User: An aspartate sits in a loop beside a hydrophobic patch of strands on this target, a cyanobacterial FHA domain-containing protein. The starting design is a 79-residue minibinder.

Target: MNETSNEFPEAVEEQDKLASSATEPSTNLQNSTPYLLHIQTGEPITLPDNQAAITLGKPNNSAPPDVDLSDLQDSAIISRQHAKIHIETDTYYIEDLGSSNGTYVNNYSVPKAERYEIASGDVIALGKEDKVTFIFKLP

Starting binder: NEEEVLAEKGDARLTLRDGEVTIRFADYSMTVKVEDEEDVRFIKREFEKAVKRYSPDKAEAMLYYVYYKLMIYFRRKRQ

The two are predicted to dock like this:
């Protein structure tokens, strides 16, 4: 095999090596819906799967988010309208809604107002410094 | 061939066999290919942190905590 694992494939290959070796004893259908595993607390946050878009943030006077993160320890770094997860059949995307501190997937900054594809096992951070970190998980 | 137990606490177990480390927290596990002792020491350190960080019933979080740290570690080491 040539260098098919150039820089991007090599990074994915390292992630795949870790993820692809994980046994599936936990996927026996406990969660039929996608969820965010909050690393700092170990608690899952179930995502609604009956809507095409799911907002993440904190309440304001205009509209509450679909996923309210105001109770998290470091919620101060989270914007009221921080991010949105888009659901299209078998494909999921995250979009930063103009957050103050950014949205990150696997430590890469997500451009604002642009759909960025995500997959099960991806690390989603709201803001930097590992203060609000989730693992995106599919059933 | 010979499995070496690197660490163990309750339902959590870290083993090394044929250049692969298996990380297990109850029913959750993953296997990681390692290239040197630095990799093994890092994995062991993060395994021990995971056991201390979460209550015993948070095995999925323990595994994904280690997974997340390893993703960052291997990405940076590749540089």
């Amino acid at each position: 095999m040539n260098e098919t694992s150039n820089e991007f494939p090599e990074a994915v290959e390292e992630q795949d090596k870790l993820a692809s070796s994980a046994t599936e004893p936990s996927t026996n259908l406990q969660n039929s819906t996608p969820y965010l595993l909050h690393i700092q607390t170990g608690e899952p946050i179930t995502l609604p799967d009956n809507q095409a878009a799911i907002t993440l943030g904190k309440p304001n006077n205009s509209a509450p988010p679909d996923v309210d993160l105001s109770d998290l320890q470091d919620s101060a770094i989270i914007s009221r309208q921080h991010a949105k997860i888009h659901i299209e059949t078998d494909t999921y995307y995250i979009e930063d809604l103009g957050s103050s501190n950014g949205t990150y997937v696997n430590n890469y900054s997500v451009p604002k107002a642009e759909r960025y594809e995500i997959a099960s096992g991806d690390v989603i951070a709201l803001g930097k410094e590992d203060k609000v970190t989730f693992i995106f998980k599919l059933p | 061939n010979e499995e070496e137990v690197l660490a163990e606490k309750g339902d959590a177990r870290l083993t090394l066999r044929d250049g692969e480390v298996t990380i297990r927290f109850a029913d959750y596990s993953m296997t990681v290919k390692v290239e040197d002792e630095e990799d093994v020491r890092f994995i062991k350190r993060e395994f021990e942190k995971a056991v201390k960080r979460y209550s015993p019933d948070k095995a999925e979080a323990m595994l994904y905590y280690v997974y997340y740290k390893l993703m960052i570690y291997f990405r940076r080491k590749r540089q």

How do they meet?

Reply: The binder's second helix lies across the patch, with its Tyr68 and Lys69 meeting that aspartate, Asp130. All structures here are models, and every binding outcome is a prediction drawn from them. Each mutant is compared with the baseline, the best design so far.

User: What happens with binder edits Ser29 to Tyr, Arg53 to Gln and Leu70 to Ile?

Reply: They are predicted to weaken binding greatly, leaving no reliable pose. Arg53 only grazes target Ile39 and Gln40, and the others have no steady contact, so the interface does not explain the loss.

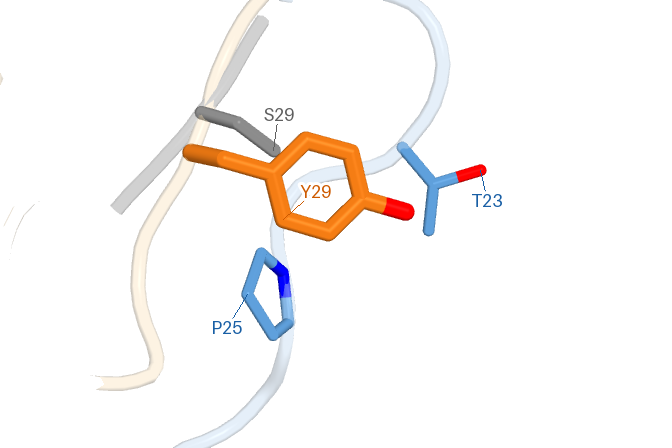
Ser29 to Tyr near Thr23 and Pro25, with the old side chain gray, the new orange and target residues blue. Only one of the repeated predictions is pictured each time, with dashes for its possible hydrogen bonds; only those that persist from model to model count as bonds in the text.

User: Asp27 to Ile with Tyr65 to Val?

Reply: This pair is expected to reduce affinity. Ile27 loses a faint touch on target Ser26, while Val65 packs against target Ile39, which tyrosine only brushed. The binder shifts and gains packing elsewhere, leaving the cause unclear.

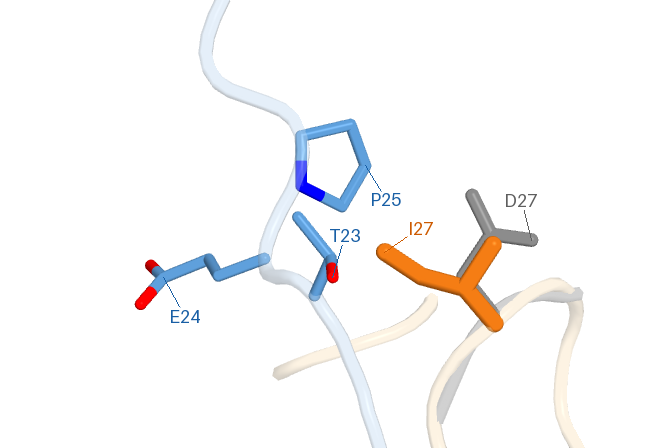
Asp27 to Ile near target Thr23, Glu24 and Pro25.

User: Ser29 to Thr and Arg75 to His?

Reply: Predicted binding is about unchanged. In a shifted pose, Thr29 brushes target Glu24. His75 loses arginine's hydrogen bond to the target Asn106 backbone and only grazes Tyr108, so that bond seems dispensable here.

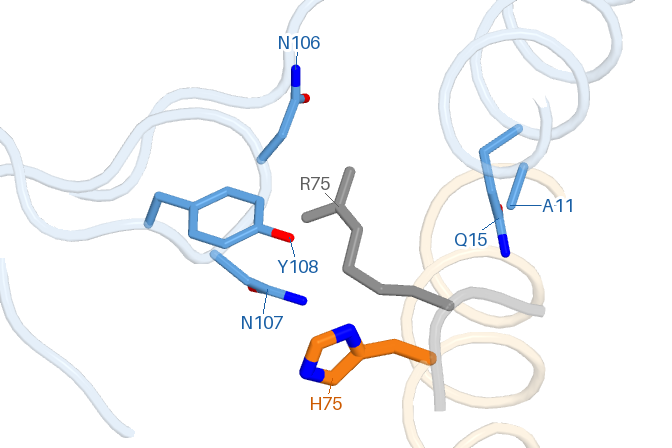
Arg75 to His near target Asn106, Asn107 and Tyr108.

User: Ser29 to Thr with Lys58 to Gln?

Reply: Expected affinity stays about level. Thr29 gains backbone hydrogen bonds with target Ser26, and Gln58 trades a salt bridge to target Glu43 for a bond to the Thr41 backbone. As the pose shifts, gains around the binder's strand may offset contacts lost by its Tyr64, Tyr68 and Met71.

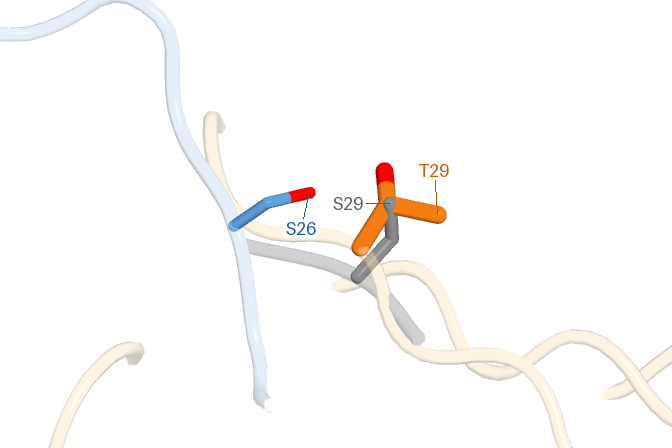
Ser29 to Thr beside target Ser26.

User: Val32 to Tyr, Tyr64 to Glu and Phe74 to Arg?

Reply: These are predicted to impair binding severely, with no dependable pose. Of the three, only Tyr64 has steady contacts, covering target Leu37, Ile135 and Lys137 and hydrogen-bonding to that lysine. Glutamate probably suits this greasy surface poorly, though the other edits could disturb the fold.

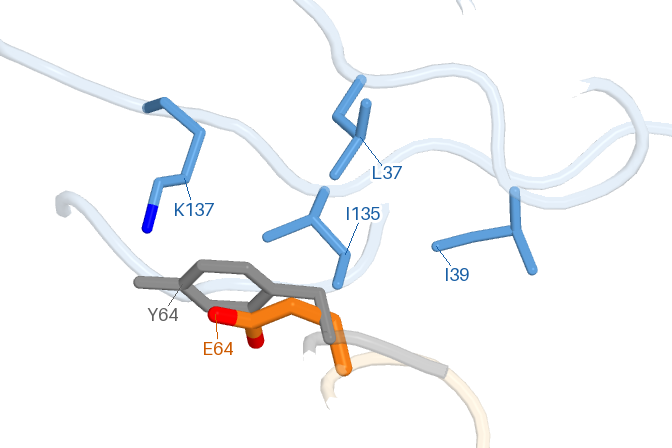
Tyr64 to Glu near target Leu37, Ile135 and Lys137.

User: Thr31 to Ile and Arg53 to Gln?

Reply: A large drop in affinity is expected. The pose shifts, Ile31 gains a backbone hydrogen bond to target Thr23, and Gln53 loses arginine's light contacts. Such small changes do not account for the drop.

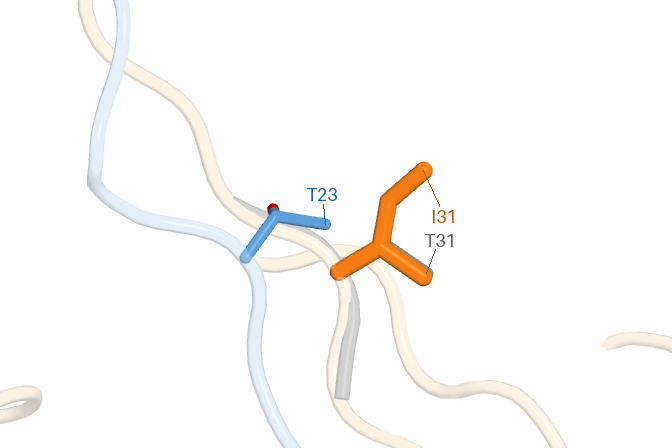
Thr31 to Ile beside target Thr23.

User: Asp27 to Gly, Arg53 to Glu and Leu70 to Met?

Reply: Binding is predicted to weaken sharply, and the placement becomes uncertain. None of the original residues does more than graze the target. Arg53 or Leu70 may support the binder's own structure, but neither is changed alone.

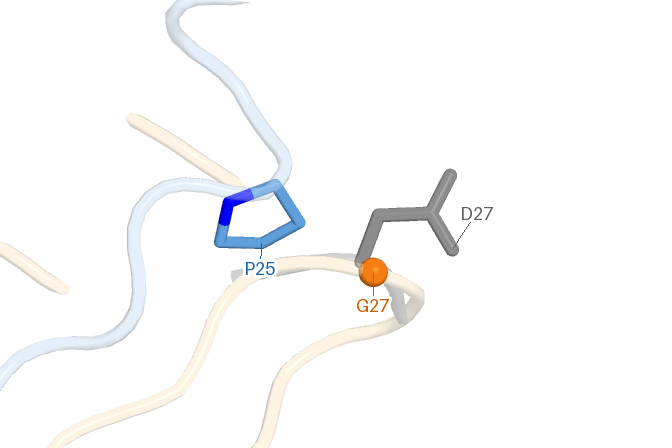
Asp27 to Gly near target Pro25.

User: Tyr64 to Phe with Leu70 to Phe?

Reply: The pair is predicted to impair binding greatly, with no trustworthy pose. Phe64 keeps the ring but lacks the hydroxyl that can bond to target Lys137. That may matter, or the bulkier Phe70 may strain the binder.

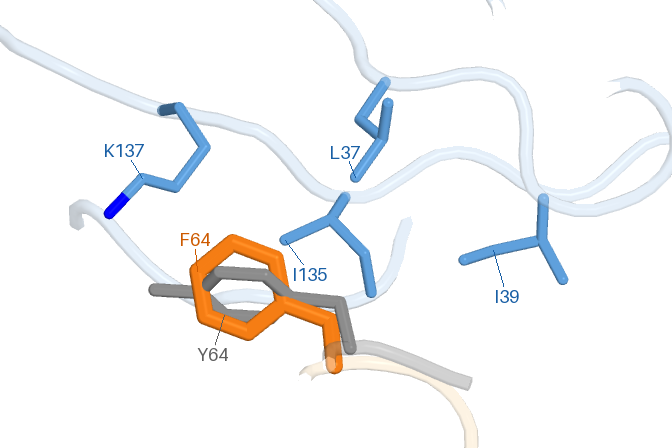
Tyr64 to Phe near target Leu37, Ile135 and Lys137.

User: Ala61 to Leu, Tyr67 to His and Lys69 to Arg?

Reply: Expect much lower affinity and no settled pose. Ala61 sits against target Gly42, where leucine may not fit. The other edits put at risk Tyr67's contacts with target Leu18 and Gly121, and Lys69's salt bridge to Asp130.

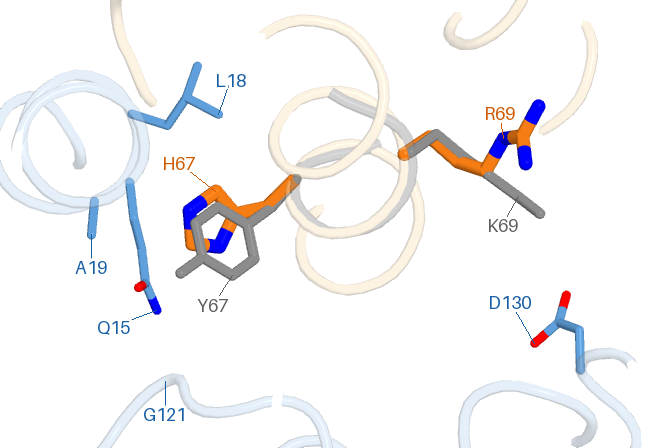
Tyr67 to His and Lys69 to Arg near target Leu18, Gly121 and Asp130.

User: Tyr54 to Phe, Glu60 to Ser and Tyr65 to Ile?

Reply: Together they are predicted to weaken binding greatly, giving no reliable complex. Tyr54, in a loop, hydrogen-bonds to the target Ile39 backbone, and Glu60 to target Tyr35. Phenylalanine lacks the hydroxyl and serine the reach, so both bonds are plausibly lost.

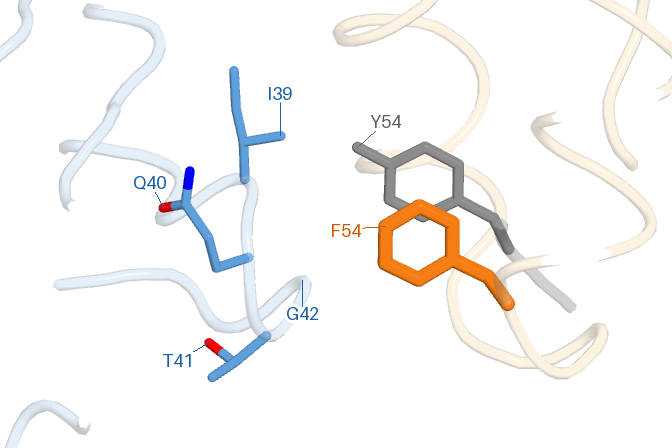
Tyr54 to Phe beside target Ile39, Thr41 and Gly42.

User: Tyr28 to Lys, Tyr54 to Asp and Arg75 to Val?

Reply: Predicted binding is severely impaired, and the pose is unresolved. Aspartate has no ring to lay over target Thr41 and Gly42, and valine's side chain cannot bond to Asn106. Tyr28 only skims the target, but its share of the loss is unknown.

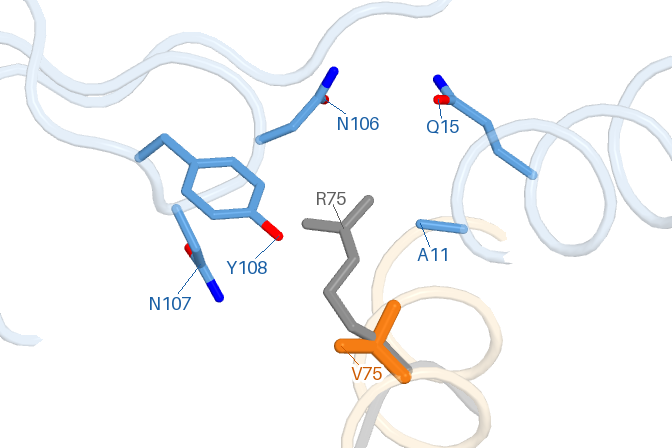
Arg75 to Val near target Asn106, Asn107 and Tyr108.

User: Glu60 to Tyr and Tyr68 to Met?

Reply: These are expected to reduce affinity steeply, with no convincing pose. Tyr68 packs against target Val123 and Thr133 while hydrogen-bonding to Asp130, a double role methionine cannot fill. Tyr60 may also fit poorly against target Tyr35 and Leu37.

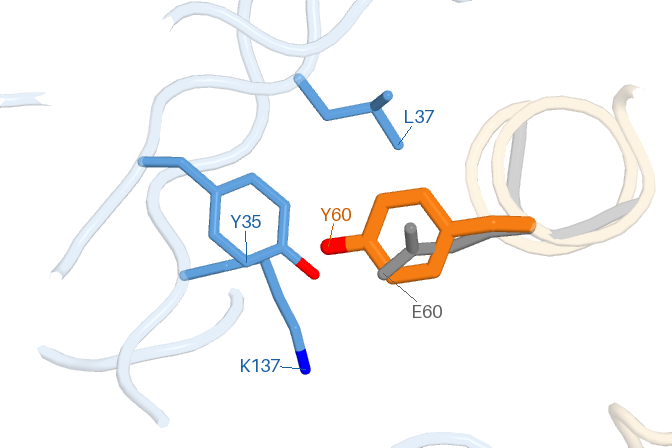
Glu60 to Tyr near target Tyr35, Leu37 and Lys137.

User: Ser29 to Ala, Glu60 to Arg and Tyr68 to Trp?

Reply: The mutant is predicted to weaken binding greatly and has no clear placement. Arg60 would put a positive charge near target Lys137, and Trp68 lacks a hydroxyl for Asp130. Either could contribute.

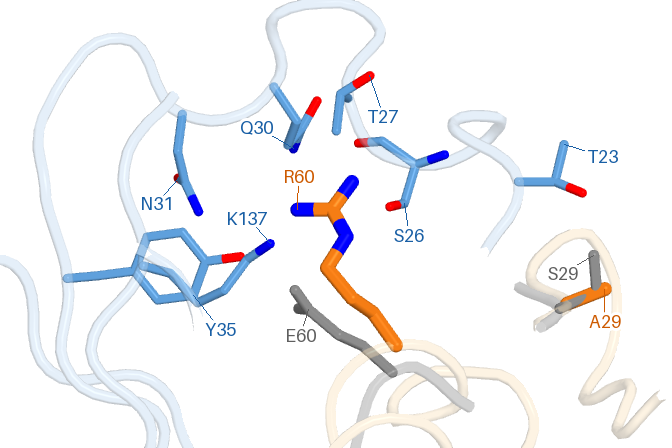
Glu60 to Arg and Ser29 to Ala near target Ser26, Tyr35 and Lys137.

User: Ser29 to Thr, Tyr67 to Arg and Arg78 to Gln?

Reply: These are predicted to strengthen binding greatly, and all three enter the baseline. In a shifted pose, Thr29 makes a backbone hydrogen bond with target Thr23. Arg67 keeps the bond to the target Gly121 backbone but leaves Leu18, which binder Met30 now touches. Gln78 packs on target Ala11, where arginine only grazed Glu7. No edit is isolated, though Thr29 brought no gain in its earlier pairings.

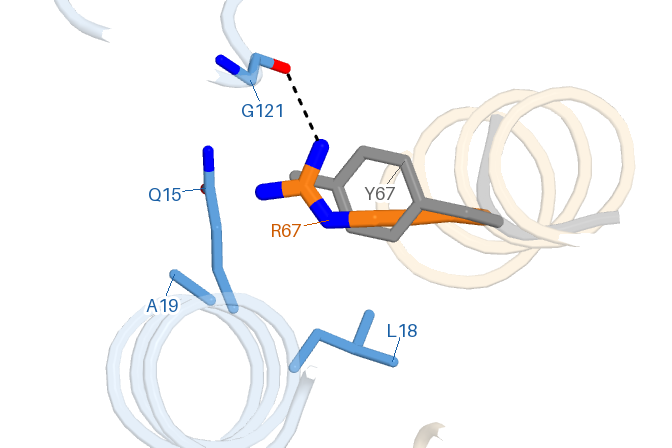
Tyr67 to Arg near target Leu18 and Gly121.

User: On that baseline, Lys58 to Arg and Glu60 to Ala?

Reply: Expected affinity falls sharply, and no dependable pose remains. Glu60 now forms a salt bridge with target Lys137 besides its bond to Tyr35, and alanine can make neither. Arg58 keeps the charge facing target Glu43, so suspicion leans toward Ala60.

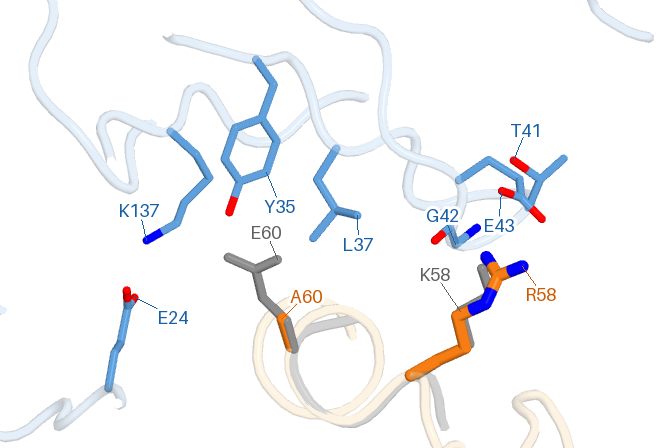
Lys58 to Arg and Glu60 to Ala near target Tyr35, Glu43 and Lys137.

User: Met30 to Val, Arg75 to Lys and Gln78 to Leu?

Reply: They are predicted to impair binding greatly. Val30 packs on target Ser21 and Ala22 instead of Leu18, Lys75 loses the bond to Asn106, and Leu78 leaves Ala11. The losses may add up, since the earlier His75 mutant tolerates losing that bond.

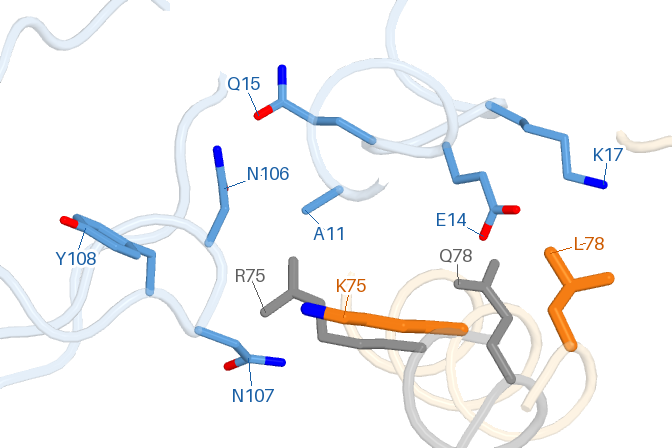
Arg75 to Lys and Gln78 to Leu near target Ala11, Asn106 and Asn107.

User: Glu2 to Pro and Arg75 to Gln?

Reply: This pair is expected to enhance affinity, and both edits are kept. Gln75 retains the bond to the target Asn106 backbone and adds one to Asn107, although its packing on Tyr108 and Met30's on Leu18 are lost. An amide, able to donate and accept hydrogen bonds, plausibly suits this polar loop. Position 2 has no steady contact before or after, but proline could help indirectly.

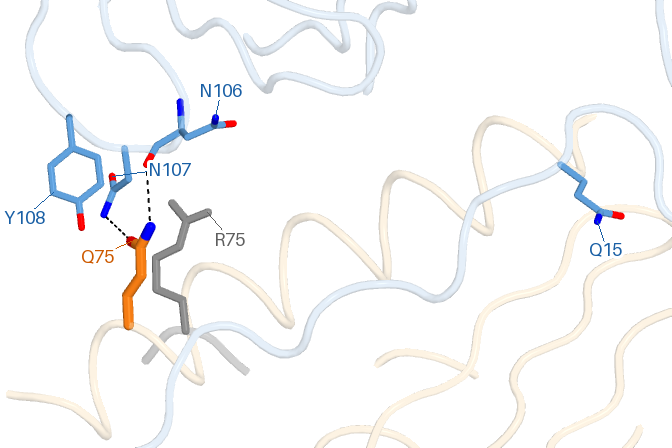
Arg75 to Gln beside target Asn106, Asn107 and Tyr108.

User: Which design comes out best, and what does this target want?

Reply: The best carries Pro2, Thr29, Arg67, Gln75 and Gln78, and is predicted to bind far more strongly than the start, with a confidently modelled interface.

Final binder: NPEEVLAEKGDARLTLRDGEVTIRFADYTMTVKVEDEEDVRFIKREFEKAVKRYSPDKAEAMLYYVRYKLMIYFQRKQQ

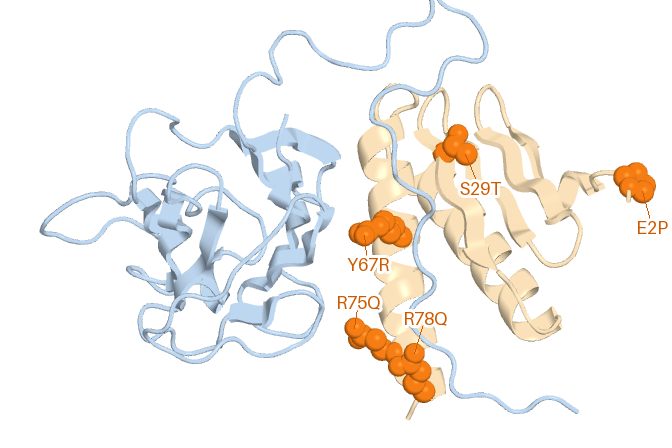
The final complex, with the target pale blue, the binder pale orange and changed side chains as orange spheres.

The predictions favor tyrosines that both pack and hydrogen-bond: binder Tyr54 at target Ile39 to Gly42, Tyr64 over Leu37, Ile135 and Lys137, and Tyr68 between Val123 and Asp130. Around them, they favor binder Glu60 facing target Tyr35 and Lys137, Lys69 facing Asp130, and Lys58 facing Glu43, though a mutant with Gln58 holds level. Small Ala61 fits against target Gly42, while binder Met71 and Ile72 supply hydrophobic packing near Val123 and Asn107. Binder Arg67 and Gln75 provide hydrogen bonds to the target's Gly121 backbone and asparagine loop.

The predictions argue against replacing those three tyrosines or Glu60, and for caution at binder Arg53 and Leu70 despite their scant contact. Since every mutant combines edits, these preferences remain inferences.